The target is a putative zinc ribbon domain-containing protein from Lactobacillales.

Target sequence: MAQKVFCQSCGMPLQNKADFGTNKDGSFSTEYCSYCYLNGEFVDPNATVASMIAVGEKGIEQNPQMGKITKFFLKKMYPMQVKNLKRWK

Starting nanobody, numbered sequentially along the chain: QVQLQESGGGLVQAGGSLRLSCTTSGFSEFGRYISWFRQAPGEEREFVGAISLRTDVADYADSVEGRFTISRDNAKNTFYLQMNSLKTEDTAVYYCARNDGFFGGDYTPKSYNVWGQGTQVTVSS

Predicted starting complex, target first:
């Protein structure tokens, strides 16, 4: 299997065509997801690493297919994962 | 509470066209795709196609690419599956489904948390 790609803003896995964000010319981003990056711009250009973490933690908590144990560990590790993404360095 | 409702199924002759609709009562903050699946008797649910809730980019199974088109009408909270050049092997119950999972990214049925009740499409020769 090809290496996994993760959104460099929120950490979401990018696997399928519909997961990727879009550049200004309409082509697919290679680094950001459709939640974070549209038409060559971040959806929330004023986001901070802290606000991105808060949004992502909410998304993890609300994921209906993820078990409680997985949510706990992922939420525990998520802030460090986000801080290491390209957008926030 | 998010709900999905399919409509537009029916009987159609091979070579014909049919348009299915999927309406939703709302969208989750983390909604990713609206997708169409189909299930023939005795078979597992098969992915037909998906449309991104963020970009309206659509993706299709090889078996339907070029014949089926997914689109949306945001004013009506409605998603469409336009089925052209129908074949008898397209006969199935068609479901719309939604993936609301942050970190859930594939097109398998387990990745979808909201499902419609299904609408029957029958293609006669």
């Amino acid at each position: 299997m090809a290496q996994k790609v993760f959104c460099q803003s929120c950490g979401m896995p990018l696997q399928n065509k519909a997961d990727f964000g879009t550049n200004k010319d309409g082509s697919f981003s290679t680094e950001y997801c459709s939640y974070c990056y549209l038409n060559g711009e971040f959806v929330d250009p004023n986001a901070t690493v802290a606000s991105m973490i808060a949004v992502g933690e909410k998304g993890i908590e609300q994921n209906p297919q993820m078990g409680k144990i997985t949510k706990f560990f992922l939420k525990k590790m998520y802030p460090m994962q986000v801080k290491n993404l390209k957008r926030w360095k | 509470q998010v709900q999905l409702q399919e409509s537009g199924g029916g009987l159609v002759q091979a070579g014909g066209s049919l348009r299915l609709s999927c309406t939703t009562s709302g969208f989750s903050e983390f909604g990713r795709y609206i997708s169409w699946f189909r299930q023939a008797p005795g078979e597992e649910r098969e992915f037909v196609g998906a449309i991104s809730l963020r970009t309206d980019v659509a993706d299709y199974a090889d078996s339907v690419e070029g014949r089926f088109t997914i689109s949306r009408d945001n004013a009506k909270n409605t998603f469409y599956l336009q089925m052209n050049s129908l074949k008898t092997e397209d006969t199935a119950v068609y479901y719309c489904a939604r993936n609301d999972g942050f970190f859930g990214g594939d097109y398998t049925p387990k990745s979808y948390n909201v499902w419609g009740q299904g609408t029957q499409v029958t293609v006669s020769s």

All structures here are computed, and each outcome reflects a predicted interface score rather than a measurement.

## Design 1: A58->G

In the binder's CDR2, A58 hydrogen-bonds through its backbone to target K17. Does its methyl group matter?

Prediction: The score is about level, so the starting design remains the running best. G58 only grazes target K17, but binder D59 gains a hydrogen bond to that lysine's backbone, perhaps compensating.

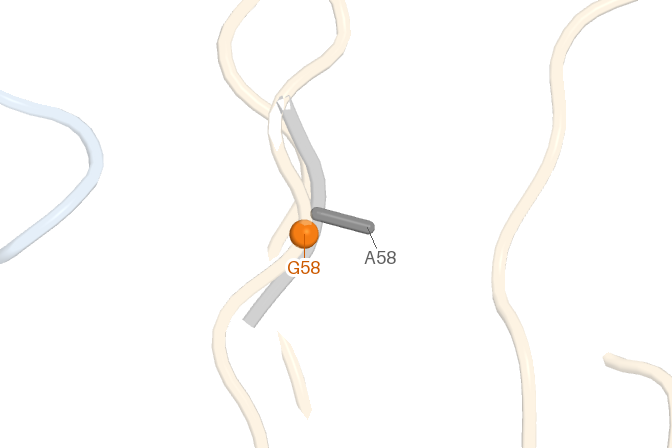
A58->G, with old side chains gray and new ones orange; target residues, blue in close-ups, are too distant to appear here. Only one of the repeated predictions is pictured each time, with dashes for its possible hydrogen bonds; some don't hold up in repeat predictions, and the text doesn't count them.

## Design 2: E29->F + R54->H

Binder E29 in CDR1 forms a salt bridge with target K58. Binder R54 in CDR2 lies against target S34 and Y35, hydrogen-bonding to the serine's backbone. Can rings replace these charges?

Prediction: Predicted affinity falls sharply. F29 meets target V55 and K58, and H54 meets target S34, Y35 and L38. This packing may not repay the lost salt bridge and hydrogen bond, though neither swap is tested alone.

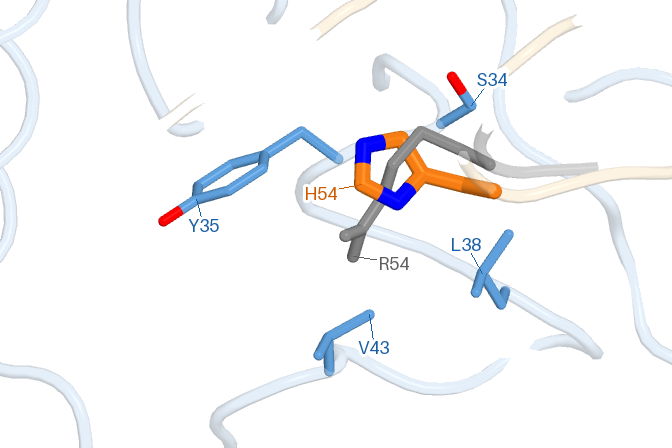
R54->H beside target S34, Y35 and L38.

## Design 3: F30->Q + G101->N

CDR1's F30 rests on target Y35, V55, K58 and G59, while CDR3's G101 brushes target N63. What do two amides do here?

Prediction: The design is expected to be a weaker binder. N101 contacts target N63 and P64, but Q30 makes only a backbone hydrogen bond to target Y35. Losing the ring's broad packing plausibly outweighs the gains.

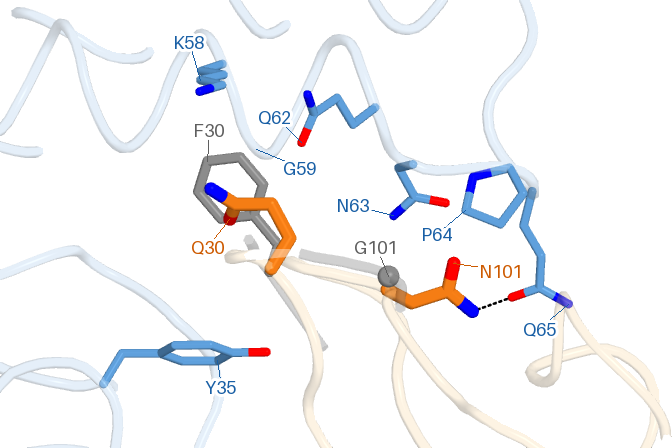
F30->Q + G101->N near target Y35, K58, G59, N63 and P64.

## Design 4: R54->T + V57->I

Within CDR2, R54 touches target S34 and Y35, and V57 touches target K17 and F28. What if the first shrinks and the second grows?

Prediction: This pair is inferior by the score. T54 hydrogen-bonds to target S34 but loses Y35, and I57 keeps target F28 but loses K17. Each side chain covers less of its original patch, which may explain the decline.

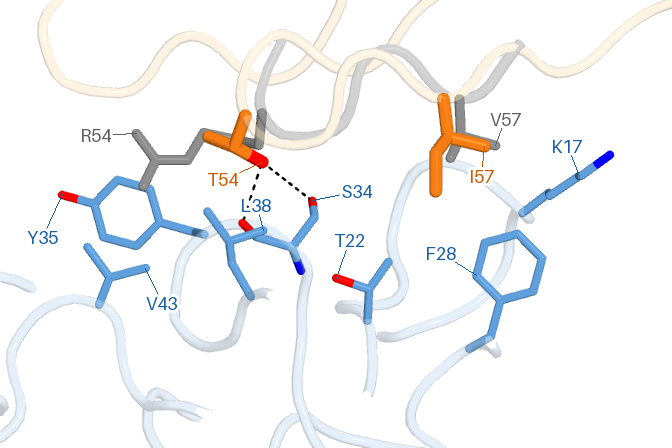
R54->T + V57->I with target K17, F28, S34 and Y35.

## Design 5: F30->T + F102->Y

Binder F30 covers target Y35, V55, K58 and G59, and CDR3's F102 meets target C10, G56 and G59. How do hydroxyl-bearing replacements fare?

Prediction: The design is predicted to bind much more weakly. T30 hydrogen-bonds to target Q62, while Y102 leaves target C10 and picks up Y35 and V55. One ring apparently cannot cover a surface that two shared.

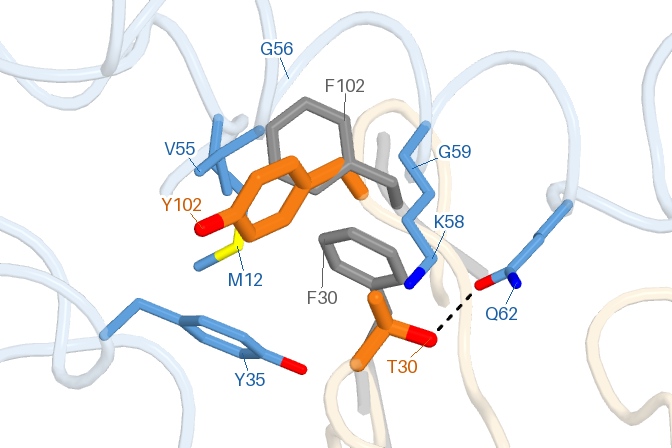
F30->T + F102->Y among target Y35, V55, G56, G59 and Q62.

## Design 6: D106->L + N113->L

In CDR3, D106 skims target Q15 and N16, and N113 sits against target P64 and Q65. Would leucines suit these spots?

Prediction: Predicted affinity drops steeply, and the binder cannot be placed reliably. Greasy side chains may suit these largely polar surroundings poorly, but there are no dependable contacts to check.

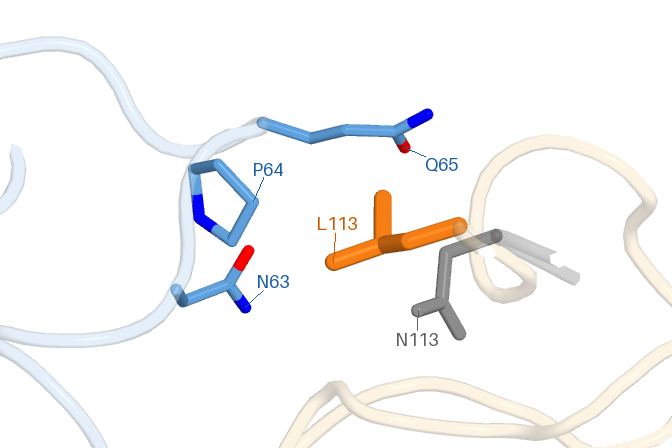
N113->L near target N63, P64 and Q65.

## Design 7: K110->R

CDR3's K110 hardly reaches target Q65. Does a different positive side chain change anything?

Prediction: Expected binding is about the same, and the swap is not kept. R110 gains a hydrogen bond to target Q65, but through its backbone, suggesting that the new side chain adds little.

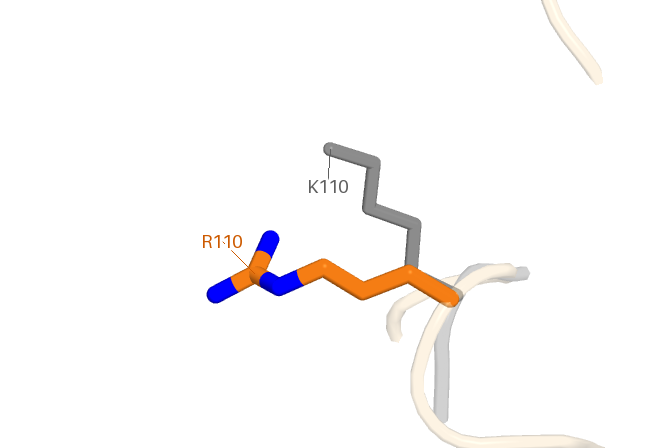
K110->R, with no target residue near enough to draw.

## Design 8: N99->A

N99 in CDR3 has no consistent contact with the target. What happens when it is trimmed?

Prediction: The score hardly moves, leaving the starting design as the running best. A99 also lacks a steady contact. Elsewhere, binder S28 and F102 gain hydrogen bonds to target Q62 and G59, respectively, possibly offsetting the loss of binder E29's salt bridge.

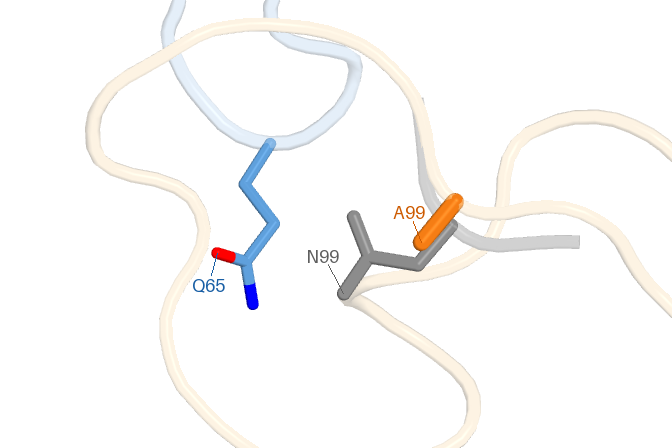
N99->A with target Q65.

## Design 9: R32->E + Y107->T

CDR1's R32 touches target M12 and forms a salt bridge with target D19, while CDR3's Y107 leans on target N16. What follows from reversing the charge and removing the ring?

Prediction: This is expected to be a far weaker binder, with no trustworthy bound arrangement. Repulsion between E32 and target D19 is plausible, although the missing tyrosine could also contribute.

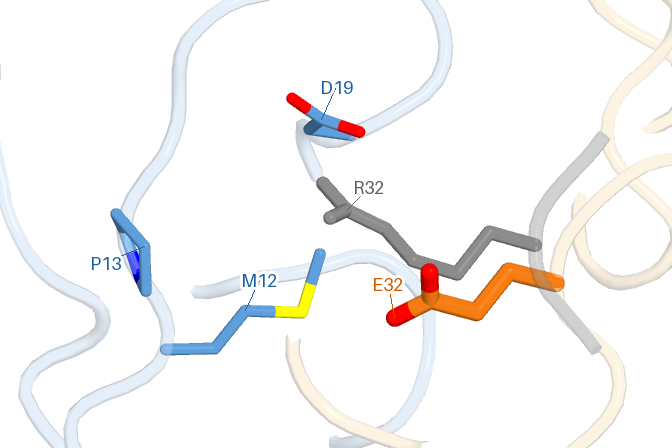
R32->E beside target M12, P13 and D19.

## Design 10: F102->T + G104->H

Binder F102 lies on target C10, G56 and G59, whereas nearby G104 has no steady partner. Can CDR3 carry its ring at position 104 instead?

Prediction: The design is far inferior by the score. T102 touches target N63, and H104 reaches target P13. Glycines leave a helix surface open to a flat ring, and these new contacts probably cannot replace that fit.

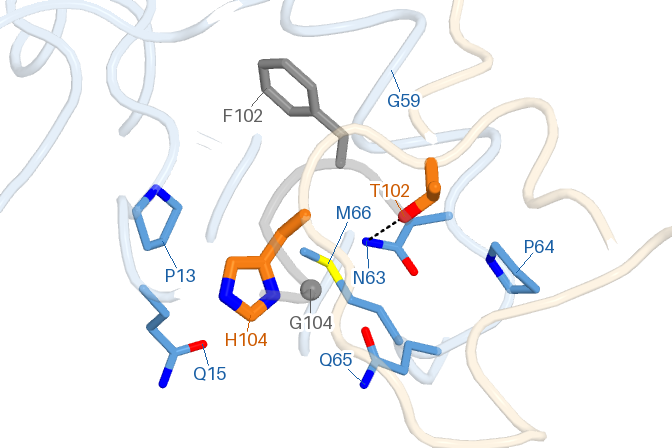
F102->T + G104->H with target P13, G59 and N63.

## Design 11: F103->L

CDR3's F103 nestles among target G11, M12, I60, L74 and Y78. How does this hydrophobic patch receive a smaller, branched side chain?

Prediction: The design is predicted to bind more tightly and becomes the running best. L103 retains target G11, I60 and L74, while binder D59 gains a hydrogen bond to the backbone of target K17. Leucine may fit more comfortably while staying nonpolar, though the contacts alone do not explain the gain.

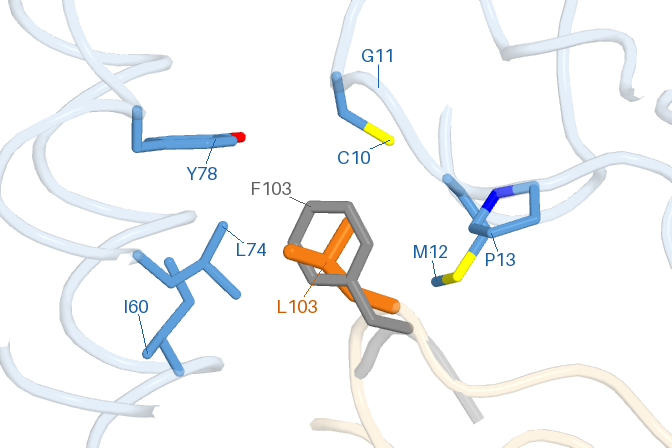
F103->L among target G11, M12, I60, L74 and Y78.

## Design 12: R32->D + Y33->L

With L103 carried forward, binder R32 still touches target M12 and pairs with D19. Its CDR1 neighbor Y33 contacts target A18 and hydrogen-bonds to the same aspartate. Can an acid and a leucine serve here?

Prediction: Predicted affinity falls a long way, and no reliable placement emerges. The likely trouble is that target D19 loses both polar partners and faces a like charge.

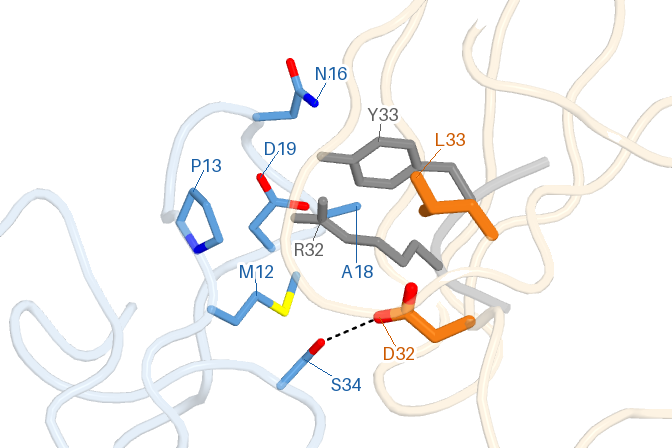
R32->D + Y33->L near target M12, A18 and D19.

## Design 13: G105->L

G105 in CDR3 makes only glancing contact with target Q15. What does adding a side chain do?

Prediction: A much weaker binder is expected. L105 merely brushes target Q65, and binder F102 loses contact with target I60. The loop may need glycine's small size or backbone freedom to seat its hydrophobic residues.

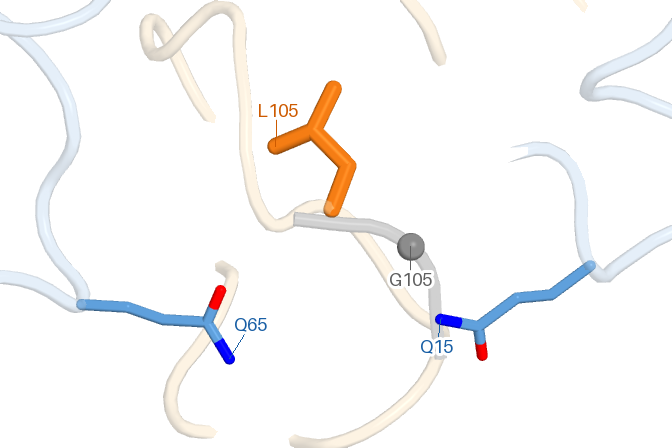
G105->L with target Q15 and Q65.

## Design 14: D59->K

CDR2's D59 lies against target K17 and hydrogen-bonds to its backbone. Does the sign of its charge matter?

Prediction: By the score, this swap is greatly inferior. K59 only skims target N16, and binder V57 also loses target K17. Facing lysine with lysine, while giving up the hydrogen bond, probably loosens CDR2.

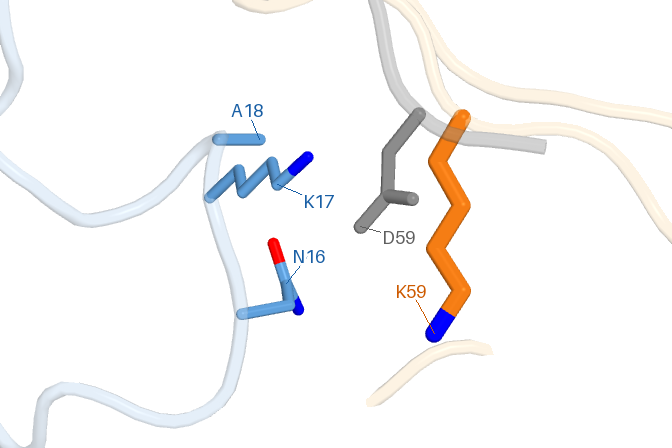
D59->K beside target N16, K17 and A18.

## Design 15: F30->E + R54->K

In the running best, binder F30 contacts target K58, G59 and Q62, and binder R54 contacts target S34 and Y35. How does an acid near the target's lysine fare, alongside a swap that preserves charge?

Prediction: The pair is predicted to bind far more weakly, and its position on the target is uncertain. Lost aromatic packing would fit the earlier F30 swaps, but K54 may share responsibility.

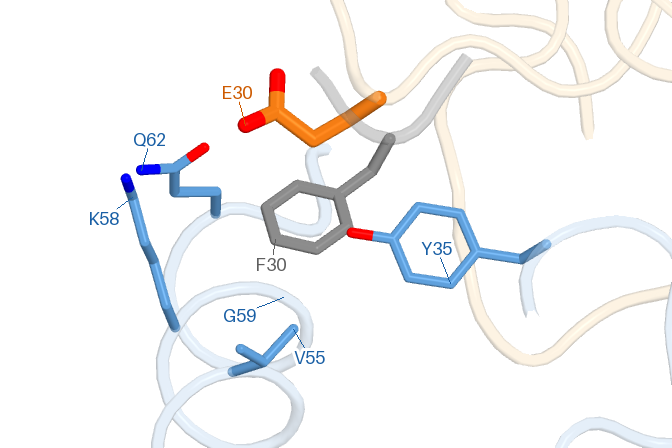
F30->E, laid onto the earlier design's pose, near target Y35, K58, G59 and Q62.

## Design 16: T55->S + K110->E

CDR2's T55 rests against target T22 and S34, while CDR3's K110 grazes target Q65. What comes of removing a methyl group and reversing a peripheral charge?

Prediction: Predicted affinity rises, and both swaps enter the running best. S55 lightly touches target T22, S34 and L38, and E110 remains barely in reach of target Q65. These contacts do not explain the improvement, and neither swap can be credited alone.

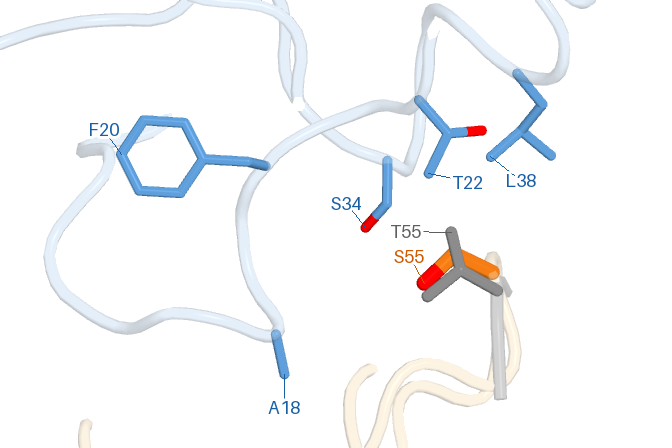
T55->S near target T22, S34 and L38.

## What this target wants

The overall best design carries T55->S + F103->L + K110->E and is predicted to bind more tightly than the start, with moderate confidence in its modelled interface.

Final sequence: QVQLQESGGGLVQAGGSLRLSCTTSGFSEFGRYISWFRQAPGEEREFVGAISLRSDVADYADSVEGRFTISRDNAKNTFYLQMNSLKTEDTAVYYCARNDGFLGGDYTPESYNVWGQGTQVTVSS

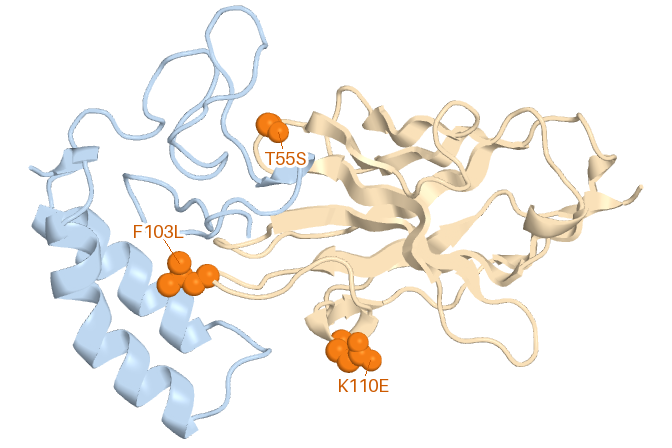
The whole final complex, target pale blue and binder pale orange, with side chains that differ from the start as orange spheres.

The predictions favor a hydrophobic center. Binder F30 and F102 cover target Y35 and the helix around G59, although their replacements are tested only in pairs. At binder position 103, leucine is preferred to phenylalanine, and in the final complex it meets target G11, M12, I60 and Y78.

Around that center, the predictions favor complementary polar groups: binder R32 and Y33 for target D19, and binder D59 for target K17. Binder R54 against target S34 and Y35 also seems worth keeping, while S55 and E110 are favored together.

The clearest things to avoid, each isolated by a single swap, are lysine at binder position 59 and a bulky leucine in place of G105. Paired swaps also argue against an acid at 32, polar replacements at 30 and 102, and leucines at both 106 and 113.